Mutating a nanobody against zebrafish UPF0764 protein C16orf89 homolog

The target is the UPF0764 protein C16orf89 homolog from Danio rerio.

Target sequence: DVIDNILMSLSKGITYFDMQGSNINLDGVVGYIILQAQLREATRTWPHSDFLSLSQRAAAISMLKRLSKSLSTAASTLQETDPKYFKEFEPILDSSFWSLPGEWSSTDPSLVYTSVRAMECYDEHMSDKCMTFLLGTWKDNGTPCIVTKTCRDTMTQFGCPHYSLSHQLLYFMIGTMKGCSKMLKGDLRLSRVNITVGHYKRIFCSNMMKSNQDIFKNSLTGQMQDIFIENILLCGLVGFSDFYKLDWLQSILTWQDQEAGCFGKEEDISHIFEEFLDAPHKRVKRREKTLTDGCSSHMTGVAVSALGGFLNFYLSEQDITKRPII

Starting nanobody: DVQLVESGGGLVQPGGSLRLSCAASGFTFSRYSVGWFRQAPGKEREFIGAISGSGDSTFYAISEKGRFTISRDNSKNTLYLQMNSLRPEDTAVYYCAASYGWPFYEDSSYDYWGQGTLVTVSS

In silico complex, binder last:
């Protein structure tokens, strides 16, 4: 049962957070914040059904209670250990910030870029700064919804790969959730075409879908697992349900450490092998945090929130009143 | 062989309406974005708008202010352009075209072109 498998994995992920939440950085905690929003919605709208479904809902309610308690502790710790970053991103550490999709849509292969750059278009410092302008946290009592020319040019350019692509989508998601949609218009003189926020989201997710298809076809190893899951998380939150594929879910479930409940943990041979040969330095996110148990804070966060998205999607597929009318 | 064939052009009075069609064959229509261009006598060809392969995203030139509506029916391999409130300056040859990927608002982005259909707006 797909729902049972998701709930079992989430329970392990929440147990990991109960034990290690004070060591998880802000990026990882945001994943659990999004999961909190997803569990709250799932438990509120759980479809009517038999005794098994009631048992599943009860488990989700229990997980939501555990998660909510652990999140308050983790947020307090982040405020102490990384106060500047906490202050800049405090608004997204609230589950009510994260809108969940009201309806499902699909990506479009005809919107895939004809050319993709070999290297990331910008770094995390640039994207963080642009997001603080949207959030109004760029200074004390800053005005929200500021879109500078540099940020507009950076976040609307086409052809970006991997994390710069996913962060372009995240920029528009944060802007939308903050209420900044009108300020997010593209540069009309360059395109001569009216490109809406909705257009940007579909273009970005259509390319994130292409990237995931290529990654899945060619092998899901190492660093590529993280971006693969992030693409599912973000585009699923926008409402692109074609990311919720059964074989992609099954792969994610196999990557969870069964004892710890986390993701991104190096195994005995792999860990030793990388230390001996050369730690080929994949472009690691600047704030990636590998915990003392070898778990990845970022990968764990995106995995639990992606799984929360799968949960809500498959629950909506069971609820005939929520299915799209054909 | 790939073909795009426009139809529905003709003479119409100012303020009138006209619906153009573009029948596609020889390729997987739903995998392509398709769009409309026009070329008035003595002018460069200009982009009107395009619609993505699925039909879920429609893009219009900034100069287009809601008088034209682009749609597609993938079951019939057909692209449509509904033109309302027509003006004499809309007189042009109208072309449909198909593009495999993004971006698709410039002539150079399009792989296949139709022959064109003449629309004349005259009192």
């Amino acid at each position: 049962d797909v729902i049972d498998n998701i709930l079992m994995s989430l329970s392990k992920g929440i147990t990991y957070f109960d034990m290690q939440g004070s060591n998880i950085n802000l990026d990882g905690v945001v994943g659990y914040i999004i999961l909190q929003a997803q569990l709250r919605e799932a438990t509120r709208t759980w479809p009517h059904s038999d005794f098994l479904s009631l048992s599943q809902r009860a488990a989700a309610i229990s997980m939501l209670k555990r998660l909510s308690k652990s999140l308050s502790t983790a947020a307090s710790t982040l405020q102490e250990t990384d106060p500047k970053y906490f202050k800049e991103f405090e608004p997204i550490l609230d589950s009510s910030f994260w809108s969940l999709p009201g309806e499902w849509s699909s990506t479009d292969p005809s919107l895939v870029y004809t050319s993709v750059r070999a290297m990331e278009c910008y770094d995390e410092h640039m994207s963080d700064k642009c997001m603080t302008f949207l959030l109004g946290t760029w200074k004390d009592n800053g005005t929200p919804c500021i879109v500078t020319k540099t940020c507009r040019d950076t976040m609307t350019q086409f052809g970006c790969p991997h994390y710069s692509l996913s962060h372009q989508l995240l920029y528009f998601m944060i802007g939308t959730m903050k209420g900044c949609s009108k300020m997010l218009k593209g540069d009309l003189r360059l395109s001569r075409v009216n490109i809406t926020v909705g257009h940007y989201k579909r273009i970005f997710c259509s390319n994130m879908m292409k990237s995931n298809q290529d990654i899945f076809k060619n092998s899901l190893t190492g660093q590529m697992q993280d971006i693969f899951i992030e693409n599912i998380l973000l585009c699923g939150l926008v409402g692109f349900s074609d990311f919720y594929k059964l074989d992609w879910l099954q792969s994610i479930l196999t990557w969870q450490d069964q004892e710890a409940g986390c993701f991104g943990k190096e195994e005995d041979i792999s860990h030793i092998f990388e230390e001996f040969l050369d730690a080929p330095h994949k472009r690691v996110k600047r704030r990636e945090k590998t915990l003392t148990d070898g778990c990845s804070s970022h990968m764990t966060g995106v995995a639990v929130s992606a799984l929360g998205g799968f949960l809500n999607f498959y629950l909506s597929e069971q609820d005939i009143t929520k299915r799209p009318i054909i | 062989d790939v073909q795009l064939v426009e139809s529905g052009g003709g003479l119409v009075q100012p303020g009138g309406s006209l619906r153009l069609s573009c029948a596609a064959s020889g390729f997987t229509f739903s995998r392509y974005s398709v769009g409309w261009f026009r070329q008035a006598p003595g002018k460069e060809r200009e982009f009107i708008g395009a619609i993505s392969g699925s039909g879920d995203s429609t893009f219009y030139a900034i100069s287009e202010k809601g008088r034209f509506t682009i749609s597609r029916d993938n079951s019939k391999n057909t692209l449509y352009l509904q033109m309302n409130s027509l003006r004499p300056e809309d007189t042009a040859v109208y072309y449909c075209a198909a593009s495999y990927g993004w971006p698709f608002y410039e002539d150079s982005s399009y792989d296949y072109w139709g022959q064109g259909t003449l629309v004349t707006v005259s009192s």

All structures and binding effects described here are computed predictions, and nothing has been measured.

1. The first mutant is S99A/D107E, in CDR3 of the binder, where neither Ser99 nor Asp107 keeps a steady contact with the target. Predicted affinity rises slightly, and this becomes the running best. Ala99 and Glu107 also stay off the target, while binder Ile62 loses its contact with target Leu188. The contacts don't explain the gain, and neither mutation can be credited alone.

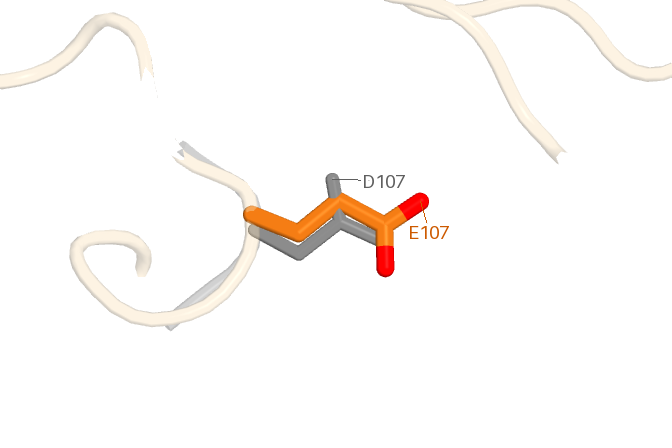
D107E, with the old side chain gray and the new one orange; target residues, blue in these close-ups, are too distant to appear here. Only one of the repeated predictions is pictured each time, with dashes for its possible hydrogen bonds; the text counts only contacts that most of the models share.

2. I62V shortens a framework residue that lies against target Arg192, Val193 and Asn194 and shares a backbone hydrogen bond with Arg192. The mutant is slightly inferior by the score and is dropped. Val62 keeps all those contacts. Elsewhere, the backbone of binder Asp56 gains a hydrogen bond to target Arg202, and that of binder Gly53 loses one to target Asp108. Valine may bury a little less surface, a small cost at most.

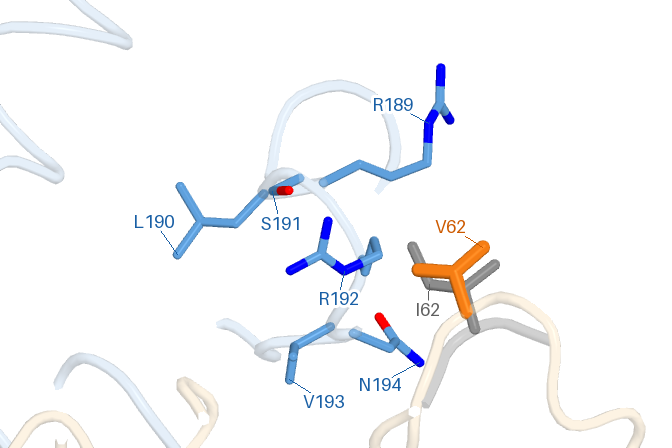
I62V beside the target stretch from Arg189 to Asn194.

3. S33V/A99S/E107D replaces CDR1 Ser33, which hydrogen-bonds to target Ser110, and restores the starting residues at the noncontacting positions 99 and 107. Predicted affinity falls slightly, so the running best stands. Val33 rests against target Ser110 but has no hydroxyl to bond with it, and binder Phe104 loses contact with target Leu111. Valine need not be at fault, since undoing mutant 1 could account for the drop.

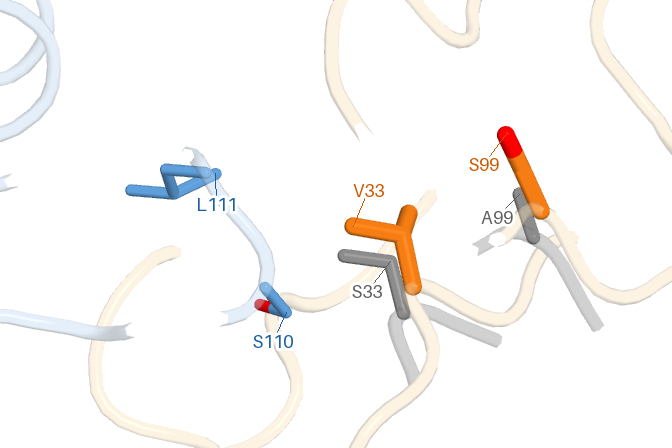
S33V and A99S, with target Ser110 and Leu111.

4. G53R/G101Y gives two binder glycines large side chains. Gly53 in CDR2 hydrogen-bonds through its backbone to target Asp108 and Ser110, while Gly101 in CDR3 only grazes target Ser110, Val112 and Thr114. The pair is inferior by the score and is not kept. Arg53 lies against target Pro109 and Ser110, Tyr101 meets target Tyr113 and Thr114, and binder Phe104 and Tyr105 add contacts too. However, binder Ser54 loses its hydrogen bonds to target Asp108, and binder Ser52 leaves target Leu111. Disturbing CDR2 probably outweighs the new packing, though this mutant cannot separate the two mutations.

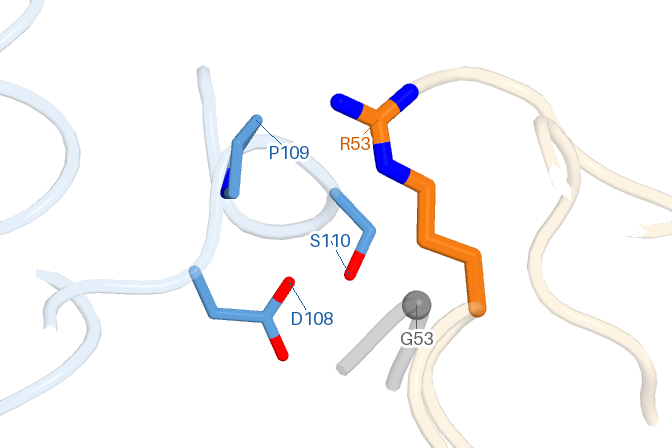
G53R, with target Asp108, Pro109 and Ser110.

5. F27R/S33A changes CDR1, where Phe27 has no lasting target contact and Ser33 hydrogen-bonds to target Ser110. Predicted affinity rises, and both mutations enter the running best. Arg27 stays clear of the target, and Ala33 only brushes target Ser110. Binder Tyr100 now meets target Thr114 and binder Phe104 reaches target Ser110, although binder Gly53 loses its bond to target Asp108. The serine's hydrogen bond appears dispensable. Alanine may let CDR3 settle closer, but its effect is not isolated from that of Arg27.

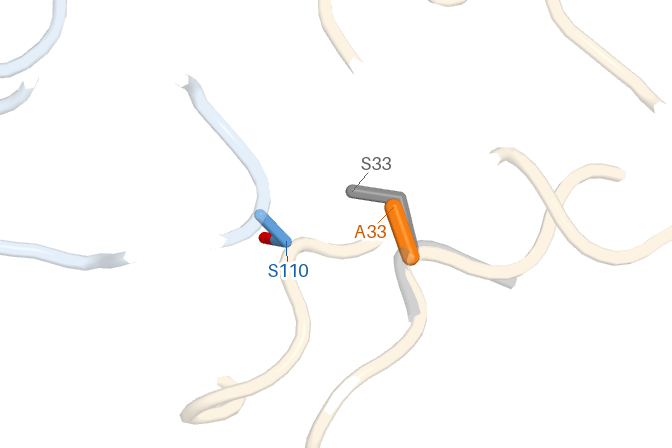
S33A next to target Ser110.

6. R31S removes a positive charge from CDR1, at a residue that only skims target Ser110. Predicted affinity is essentially unchanged, and the running best stays. Ser31 makes the same faint contact, and binder Ile62 picks up target Arg189. The long arginine side chain seems to contribute little.

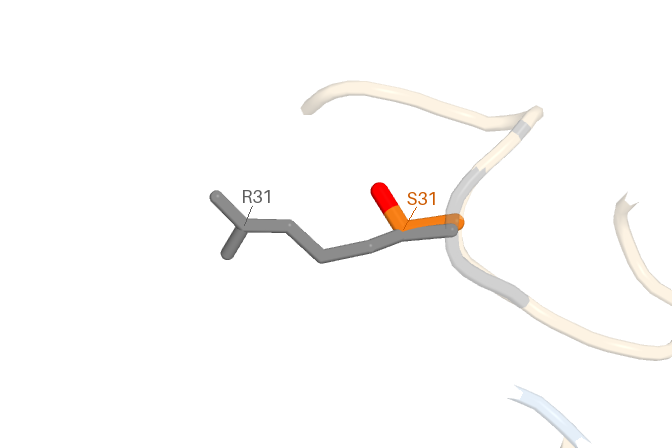
R31S, with no target residue near enough to draw.

7. T58Q alters a CDR2 residue whose backbone hydrogen-bonds to target His199. By the score it is about level with the running best, and it is not adopted. Gln58 keeps the bond, while binder Tyr100 slips off target Thr114. A main-chain bond can survive a change of side chain, which probably explains the tolerance.

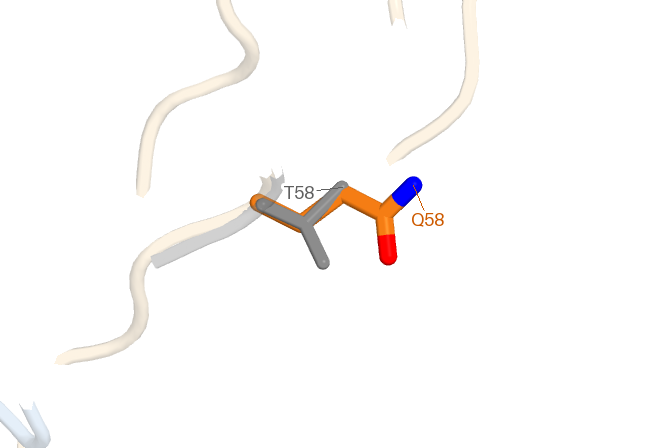
T58Q, with no target residue in drawing range.

8. R27F/Y100T/E106D replaces binder Tyr100, which rests on target Thr114, along with two residues that lack steady target contacts. Predicted affinity hardly moves, so none of these is carried forward. Thr100 lightly touches target Pro109, Ser110 and Val112, and Phe27 and Asp106 remain out of contact. Binder Gly53 regains its bond to target Asp108, binder Asp56 forms a salt bridge with target Arg202, and binder Phe59 reaches target Val193. These gains may offset the lost ring, or the ring may matter little.

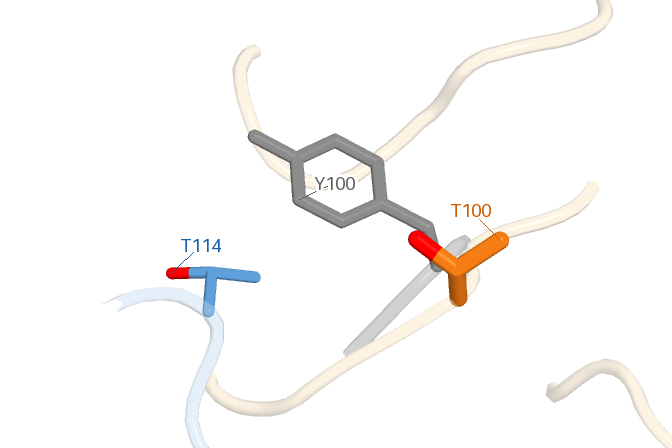
Y100T beside target Thr114.

9. A99S/E106D makes two conservative CDR3 swaps at positions with no stable hold on the target. The score shows no real difference, and the running best is retained. Ser99 and Asp106 gain no contacts, which fits the idea that such mild changes outside the interface have little effect.

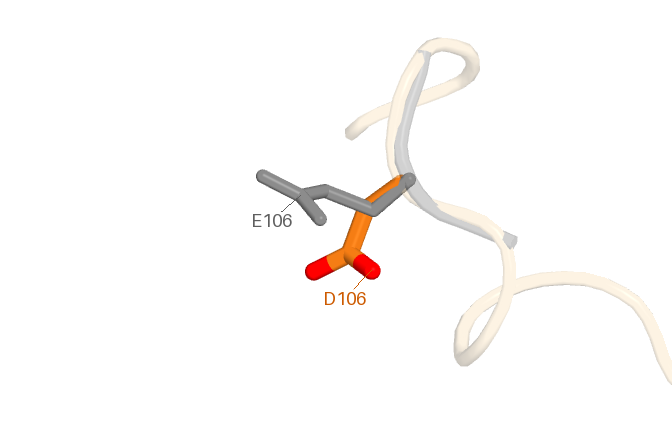
E106D, with no target residue close enough to show.

10. I62V/A98K/Y100T changes binder Ile62, which lies along target Arg192 to Asn194, Ala98, which is off the target, and Tyr100, which contacts target Thr114. Predicted affinity holds about steady, and the mutant is set aside. Val62 keeps the backbone bond and touches target Leu188, Arg192 and Val193. Lys98 finds no target partner, and Thr100 just grazes target Thr114. Binder Phe59 and Tyr105 gain contacts with target Val193 and Arg192, respectively, while binder Ser57 loses its hydrogen bond to target Arg202 and binder Phe104 leaves target Ser110. Small gains and losses may cancel.

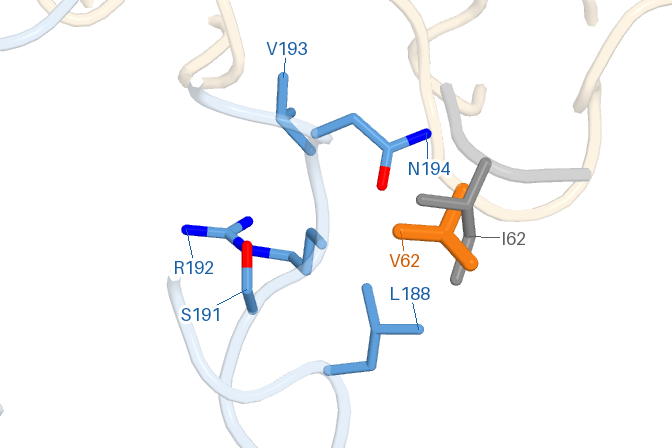
I62V, with target Leu188 and Ser191 to Asn194.

11. In R31S/A98K/E107Y, binder Arg31 starts with a glancing contact to target Ser110, and Ala98 and Glu107 have none that persists. This mutant is superior by the score and becomes the running best. Ser31 still skims target Ser110, and Lys98 and Tyr107 stay off the target, so the contacts offer no explanation. R31S was neutral alone and A98K was part of a neutral mutant, which makes E107Y a candidate, but the combination could also be responsible, perhaps by shaping CDR3.

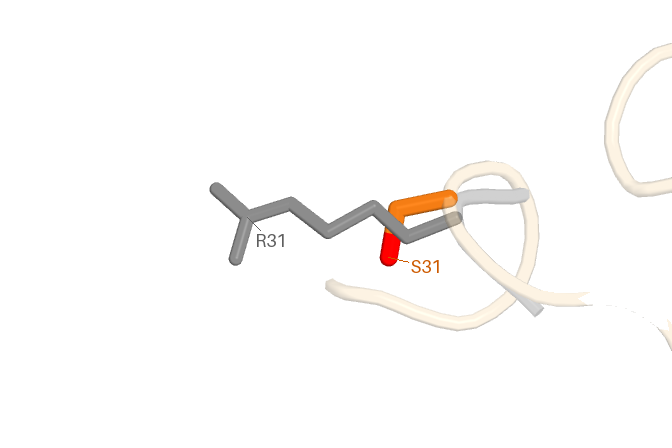
R31S, with no target residue close enough to appear.

12. G53R now comes alone, at a glycine whose backbone hydrogen-bonds to target Ser110. Predicted affinity falls, and glycine stays. Arg53 preserves that bond and presses against target Pro109 and Ser110, and binder Tyr105 gains target Ile195. As in mutant 4, though, binder Ser54 loses its bonds to target Asp108 and binder Ser52 loses target Leu111. Arginine alone is enough to do this, probably because its bulk pushes the CDR2 turn away from the aspartate.

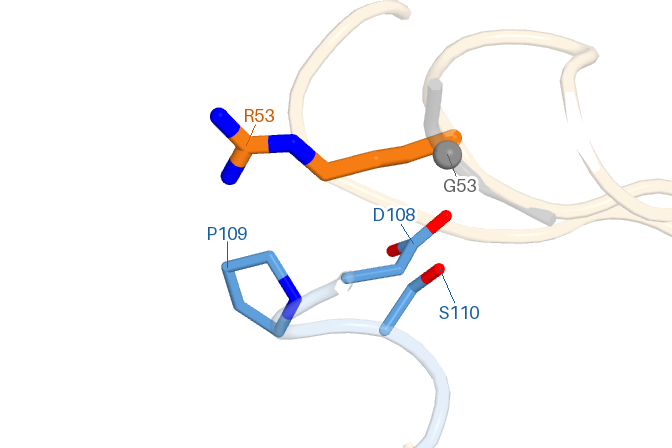
G53R alongside target Asp108, Pro109 and Ser110.

13. R27F/Y100T/E106D returns on the newer running best, where binder Tyr100 still contacts target Thr114 and Arg27 and Glu106 have no steady target partner. The result is roughly a tie by the score, and the mutations are left out. Thr100 keeps only a faint touch on target Thr114, and nothing is gained elsewhere. This suggests that the tyrosine's contact is worth little.

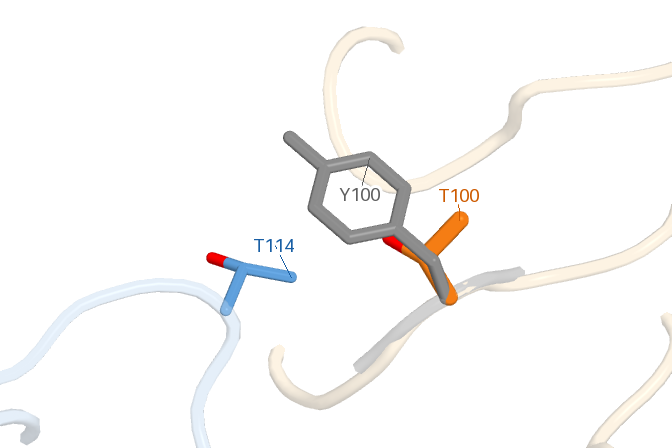
Y100T and target Thr114.

14. F59H replaces a CDR2 phenylalanine nestled against target Leu111, His199 and Ile203. The mutant is inferior by the score and is discarded. His59 retains only target His199, and a new contact between binder Tyr105 and target Leu190 does not compensate. The smaller, more polar ring is probably a poor match for the hydrophobic leucine and isoleucine.

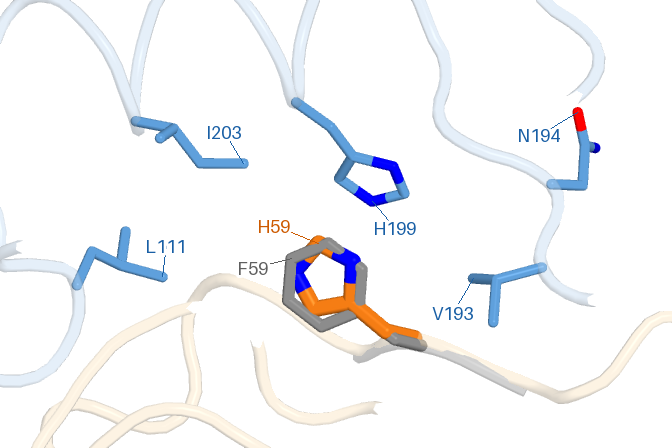
F59H among target Leu111, Val193, Asn194, His199 and Ile203.

The overall best is mutant 11, which carries F27R/R31S/S33A/A98K/S99A/D107Y relative to the start. It is far superior to the starting nanobody by the score, and its interface is predicted with confidence.

Final sequence: DVQLVESGGGLVQPGGSLRLSCAASGRTFSSYAVGWFRQAPGKEREFIGAISGSGDSTFYAISEKGRFTISRDNSKNTLYLQMNSLRPEDTAVYYCAKAYGWPFYEYSSYDYWGQGTLVTVSS

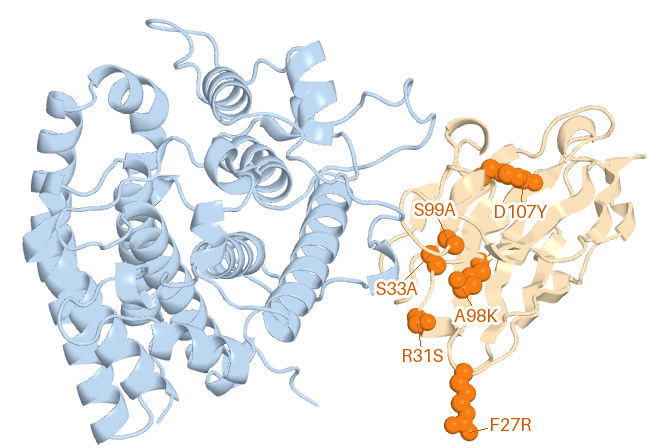
The whole final complex, with the target pale blue, the binder pale orange and the side chains that differ from the start as orange spheres.

The predictions favor a binder that covers this target's hydrophobic residues with aromatic rings. At binder position 59, phenylalanine is preferred to histidine against target Leu111 and Ile203. Binder Trp102 spans target Leu111, Tyr113, Phe158, Ile195 and Ile203 and makes backbone bonds to target Val112 and Thr114. Binder Phe104 also covers target Leu111, and binder Phe47 and Tyr105 meet target Val193. Of these rings only Phe59 was mutated, so the case for the others rests on modelled contacts.

They also favor a compact, polar CDR2 turn, with Gly53 letting binder Ser52 and Ser54 hydrogen-bond to target Asp108. Binder position 62 suits an aliphatic residue along target Arg192 and Val193, with isoleucine at most slightly ahead of valine. Position 58 bonds through its backbone and accepts threonine or glutamine, while position 33 accepts alanine and position 100 appears not to need a ring. The changes to avoid are arginine, and probably other bulky residues, at 53 and a small polar ring at 59. The predicted gains come from combined mutations at the edge of the interface or outside it that leave this core in place.